# Designing a minibinder for a Spo0A C-terminal domain protein

The target is a sporulation initiation factor Spo0A C-terminal domain-containing protein from Lachnospiraceae.

Target sequence: MVPLSGSDVSAQDIEQLLRTLGASPVYAGFTPAVTALQYVLADQQLLTSLTTRLYPKVAESCEIALPCVERNIRTMIAVIWEKNQFLFQIVVGYRMTARPSVGDFLASLSTFLMYHPAKDWPDYLR

Starting binder: NPLSHSMFRGLVRLLRLVERLAARSSEEKADALIEMFDEVLSEVLGGEMSDEELQAVVDEVERRQ

Every structure and effect on binding here is a computed estimate, not a measurement.

1. The binder's Phe8, on helix 1, nestles among target Ile90, Val91, Phe112, Pro122 and Leu125, while its Leu11 meets Ile90. Is binding better after F8Y and L11G? No, it is predicted to be much worse. Tyr8 loses Pro122 and Leu125, and Gly11 hardly reaches Ile90. A hydroxyl may suit this greasy pocket poorly, and glycine can loosen a helix, but the two effects cannot be separated.

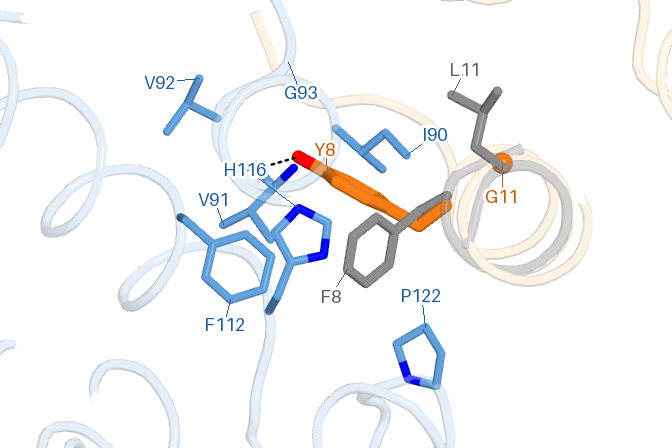
F8Y and L11G with target Ile90, Val91, Phe112 and Pro122, showing old side chains in gray, new ones in orange and target residues in blue. Here and below, any dashes link polar atoms that lie close in one sampled model; the text goes by what most predictions agree on, which may be fewer bonds.

2. Val12, also on binder helix 1, rests against target Tyr124. If the binder carried V12N, would it bind more strongly? No, predicted binding weakens sharply. Asn12 hydrogen-bonds to Tyr124 and reaches target Pro122, but this probably does not repay the cost of taking an amide out of water.

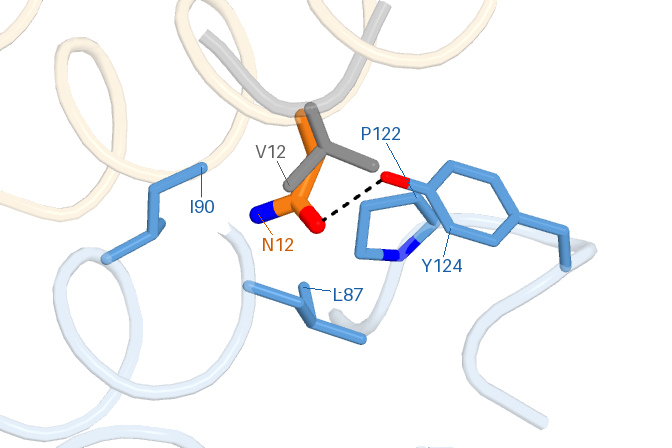
V12N with target Pro122 and Tyr124.

3. Does V12Q, replacing the same valine beside target Tyr124, strengthen, weaken or preserve binding? It weakens it greatly, by this estimate. Gln12 makes the same contacts as asparagine. Two amides of different lengths fare alike, suggesting that the site prefers a nonpolar side chain.

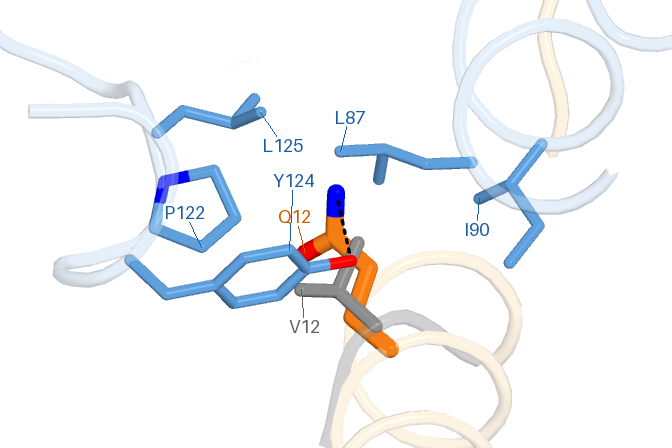
V12Q with target Pro122, Tyr124 and Leu125.

4. Leu41, on binder helix 2, lies against target Phe86 and Arg95. Which way, if any, would L41R move binding? Steeply downward, in the prediction. Arg41 keeps Phe86 and hydrogen-bonds to target Gln89, but the salt bridge from binder Asp38 to Arg95 disappears. A positive charge so near Arg95 is probably unwelcome.

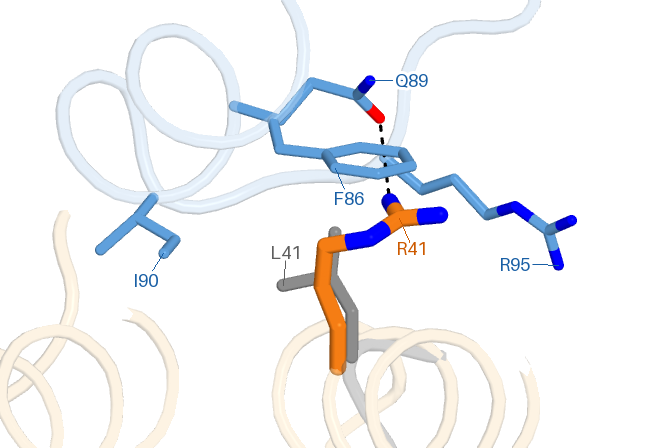
L41R with target Phe86, Gln89 and Arg95.

5. One turn along, binder Ser42 hydrogen-bonds to target Arg95. Would you keep or drop S42D? Keep it, as predicted binding improves. Asp42 forms a salt bridge with Arg95, and this second acid beside the arginine likely explains the gain. Farther off, binder Leu3 and His5 gain hydrogen bonds to target His116 and Tyr115, respectively. This design becomes the incumbent, the best so far.

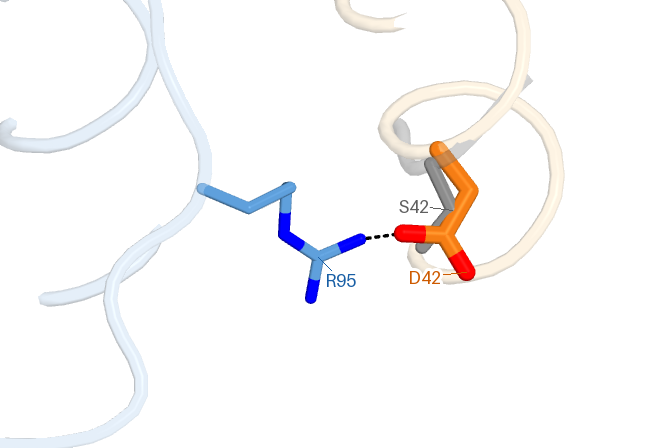
S42D with target Arg95.

6. The incumbent's Pro2, in its opening loop, touches target Thr111 and Tyr115, and its Arg13, on helix 1, leans on Tyr124. Would switching to P2L with R13W be an improvement? No, the prediction is a major setback. Neither new residue holds a steady contact, the binder shifts, and its Leu3 and His5 lose their hydrogen bonds. Either replacement could be responsible.

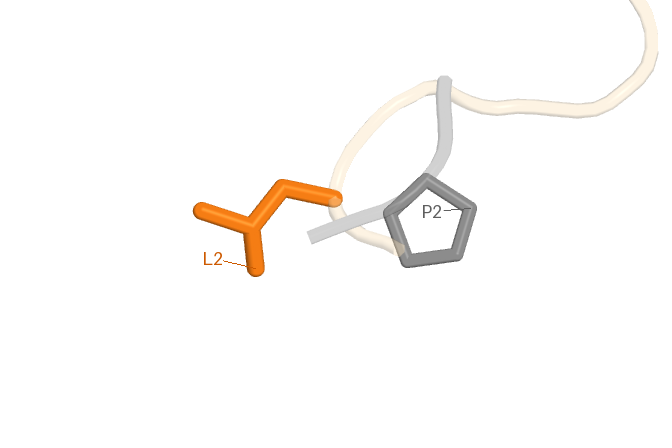
P2L, with the old binder overlaid on the new pose and no target residue near enough to draw.

7. His5, on binder helix 1, touches target His116 and hydrogen-bonds to the Tyr115 backbone, while Ile34, on helix 2, meets target Phe86. Is binding better after H5S and I34T? No, it is predicted to be worse. Ser5 only grazes His116 and lacks the hydrogen bond, while Thr34 still meets Phe86. Shorter reach at 5 or added polarity at 34 could explain the decline.

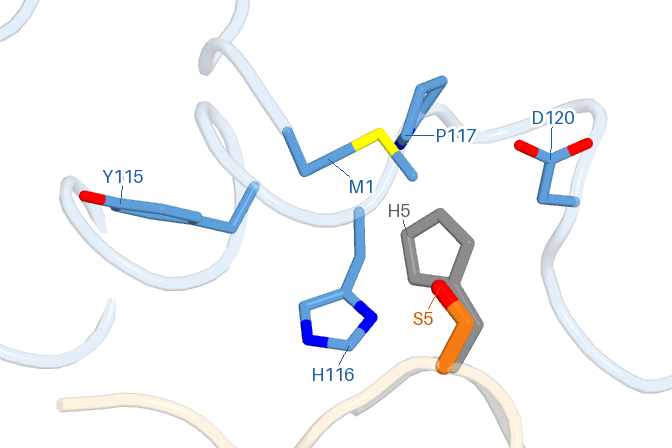
H5S with target Tyr115, His116 and Asp120.

8. The binder's loop residue Leu3 contacts target Ile90, and its backbone hydrogen-bonds to His116. Would L3Y make binding stronger? No, it is expected to weaken. Tyr3 hydrogen-bonds to the Ile90 backbone and touches target Gly93, but the binder's Pro2, Tyr3 and His5 lose their links to Tyr115 and His116. The ring seems to draw the loop away from that patch.

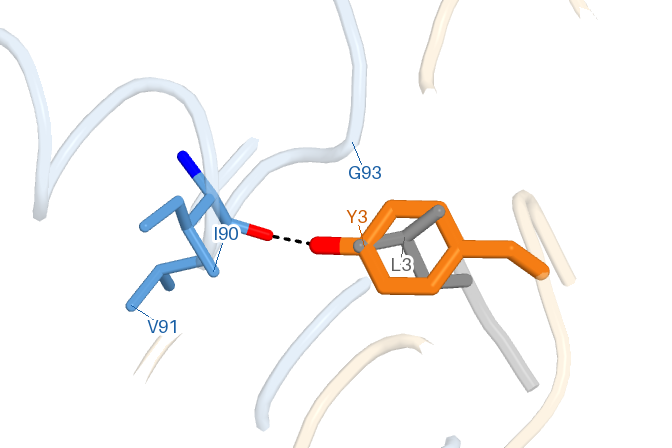
L3Y with target Ile90, Val91 and Gly93.

9. Binder Leu3 touches target Ile90 and His116, and binder His5 holds Tyr115 and His116. What is the best estimate for L3D with H5R: stronger, weaker or unchanged? Weaker, by this estimate. Arg5 gains a salt bridge to target Asp120, but Asp3 has no lasting contact, and binder Pro2 leaves Tyr115. One exposed charge pair apparently cannot make up for the lost contacts.

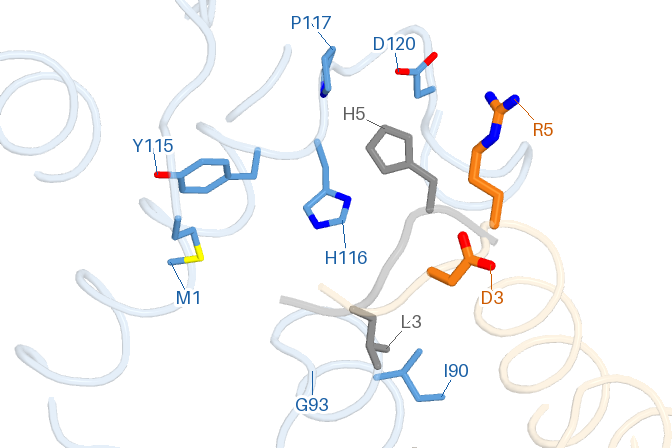
L3D and H5R with target Ile90, Tyr115, His116 and Asp120.

10. Back at binder Leu41, against target Phe86 and Arg95, in what direction would L41W move binding? Far downward, as modelled. Trp41 spreads over target Gln89, Ile90, Gly93, Tyr94 and Arg95, yet both it and binder Asp38 lose Phe86. The large ring probably crowds a site that leucine already fits.

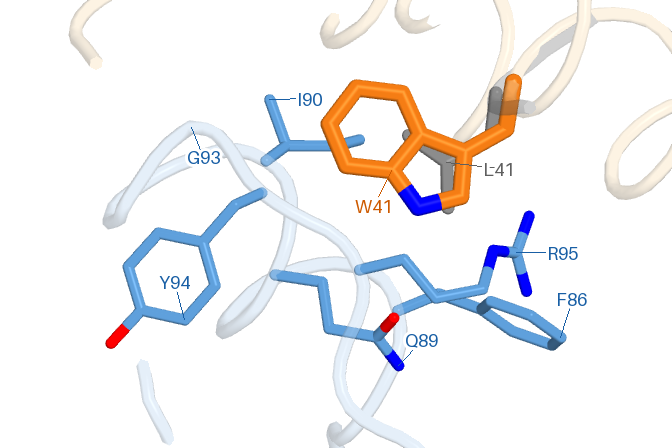
L41W with target Phe86, Gln89, Ile90 and Arg95.

11. Asp38, on binder helix 2, touches target Phe86 and holds Arg95 through a salt bridge and a backbone hydrogen bond. Is D38E one to keep or drop? Drop it, since predicted binding suffers badly. Glu38 retains only Phe86, and the binder shifts, losing the hydrogen bonds from its Leu3 and His5. The charge is unchanged, so the extra carbon likely misplaces the acid.

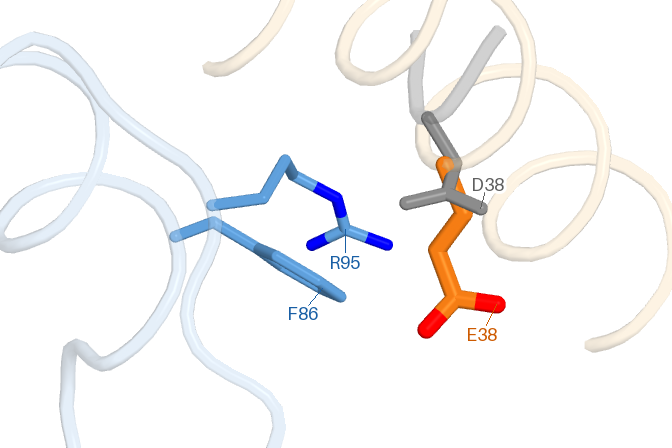
D38E with target Phe86 and Arg95.

12. The binder's terminal Asn1 just brushes target Val92 and Gly93, and its Asp51, on helix 3, has no stable target contact. Would N1Q with D51Y improve on the incumbent? Yes, an improvement is predicted. Gln1 only skims Gly93 and Tyr51 makes no steady contact, so the interface does not explain the gain, and neither replacement can be credited alone. Both carry forward in the new incumbent.

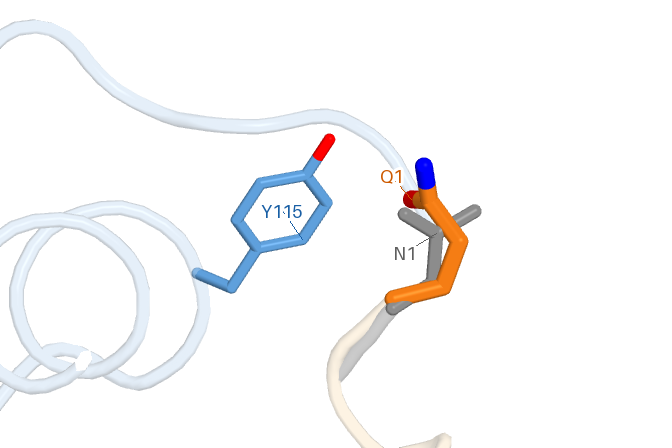
N1Q with target Tyr115.

13. Binder Phe8 now sits among target Ile90, Val91, Phe112, His116 and Leu125. Is binding better after F8M? No, it is computed to be far worse. Met8 keeps Phe112 and His116 and reaches target Tyr124, but loses the other three. A flexible chain presumably fills the pocket less well than a flat ring.

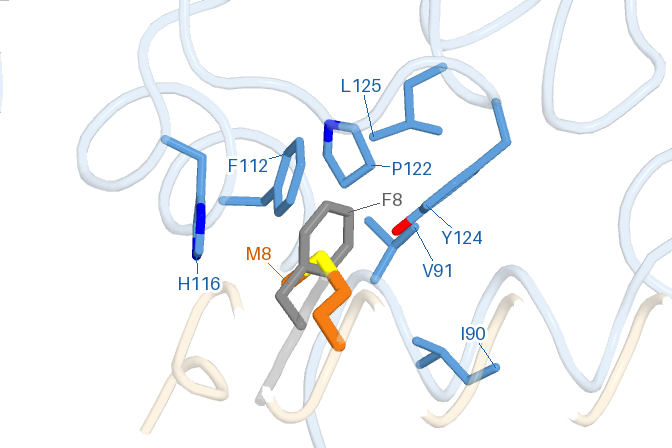
F8M with target Ile90, Val91, Phe112, His116 and Leu125.

14. With Phe8 in that pocket, the binder's Leu45, on helix 2, covers target Gln89, Gly93, Tyr94 and Arg95. If it carried F8I and L45G, would binding strengthen? No, predicted binding falls heavily. Ile8 misses target Val91 and Leu125, and Gly45 scarcely meets Gly93 and Tyr94. Lost nonpolar contact at either site could be the cause.

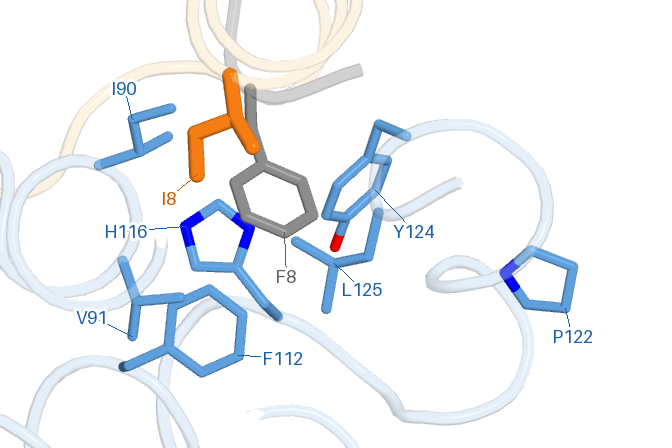
F8I with target Ile90, Val91, Phe112 and Leu125.

15. Binder Gln1 skims target Gly93, and binder Ile34 meets Phe86. Do Q1S and I34V strengthen, weaken or preserve binding? They roughly preserve it, by this estimate. Ser1 remains peripheral and Val34 still reaches Phe86, so both positions seem to allow some latitude. The incumbent stays.

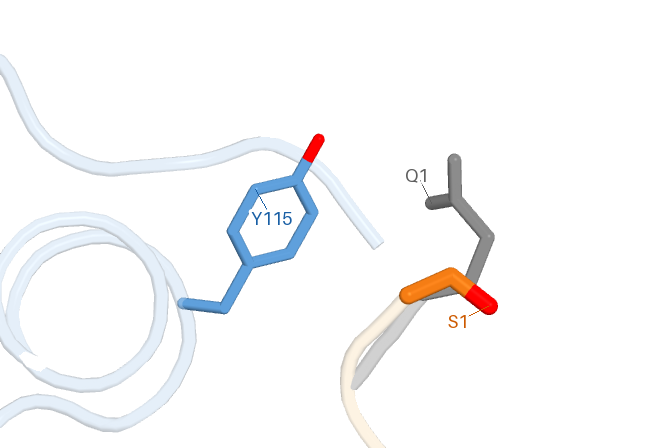
Q1S with target Tyr115.

16. Binder Asp38 touches target Phe86 and grips Arg95. Where would D38F send binding? Sharply downward, according to the prediction. Phe38 keeps Phe86 but makes neither bond to Arg95, and binder Arg16 loses its hydrogen bonds to the backbone of target Tyr124 and Leu125. As with glutamate, losing the hold on Arg95 is the likely cost.

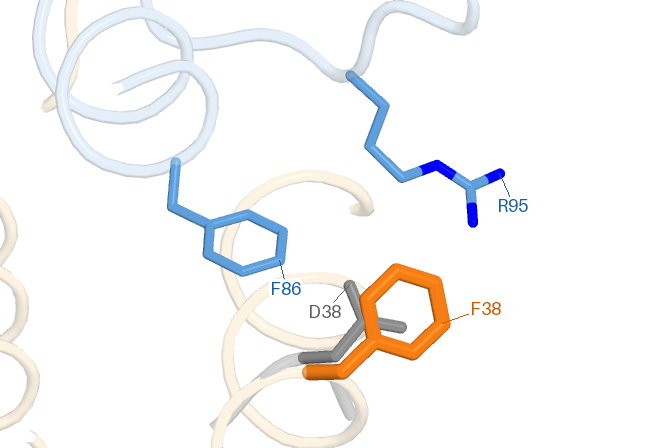
D38F with target Phe86 and Arg95.

17. Arg9, on binder helix 1, touches target Pro122 and hydrogen-bonds to Tyr124 and the Asp120 backbone, while binder Asp42 pairs with Arg95. Would you keep or drop R9F with D42F? Drop it, as predicted binding suffers greatly. Phe9 stays beside the same residues but loses the bond to Asp120. Phe42 touches Arg95 without a salt bridge, and binder Asp38 loses its backbone bond to that arginine. Rings probably cannot stand in for these polar links, though their separate costs are unknown.

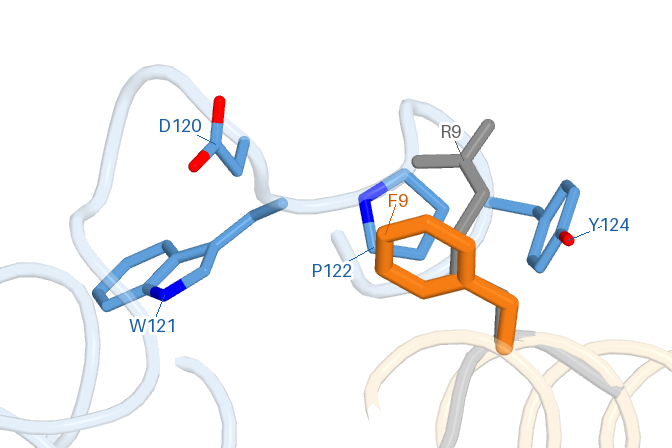
R9F with target Asp120, Pro122 and Tyr124.

The best design comes from round 12 and carries N1Q, S42D and D51Y. It is predicted to bind far better than the starting binder, with a confidently modelled interface.

Final binder: QPLSHSMFRGLVRLLRLVERLAARSSEEKADALIEMFDEVLDEVLGGEMSYEELQAVVDEVERRQ

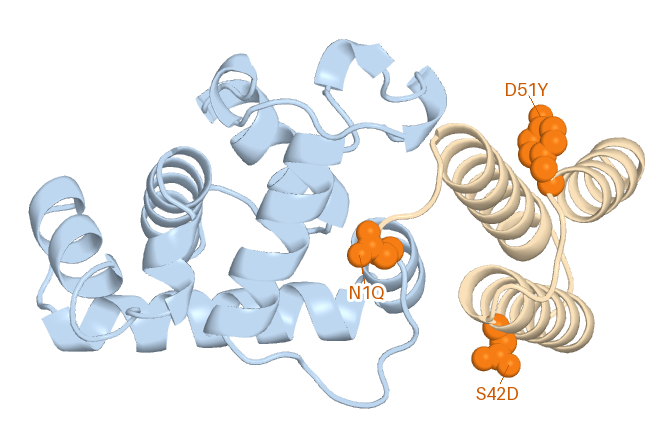
The final complex, with the target in pale blue, the binder in pale orange and side chains that differ from the start as orange spheres.

The predictions favor a closely fitted nonpolar core. On binder helix 1, that means phenylalanine at 8, in the pocket around target Ile90, Val91, Phe112 and Leu125, and a small nonpolar residue at 12, against Tyr124. On helix 2, it means leucine at 41, against target Phe86 and Arg95. Binder Leu11, Leu15, Ile34, Phe37 and Leu45 extend this surface, though none was replaced alone.

Around that core, the predictions favor aspartates at binder positions 38 and 42, both paired with target Arg95. They also favor keeping binder Pro2, Leu3 and His5 against target Tyr115 and His116, and the hydrogen bonds from binder Arg9 and Arg16 to the target's backbone. They argue against amides at 12, positive charge or extra bulk at 41, a longer acid or a ring at 38, and giving up a snug fit for one new hydrogen bond or salt bridge.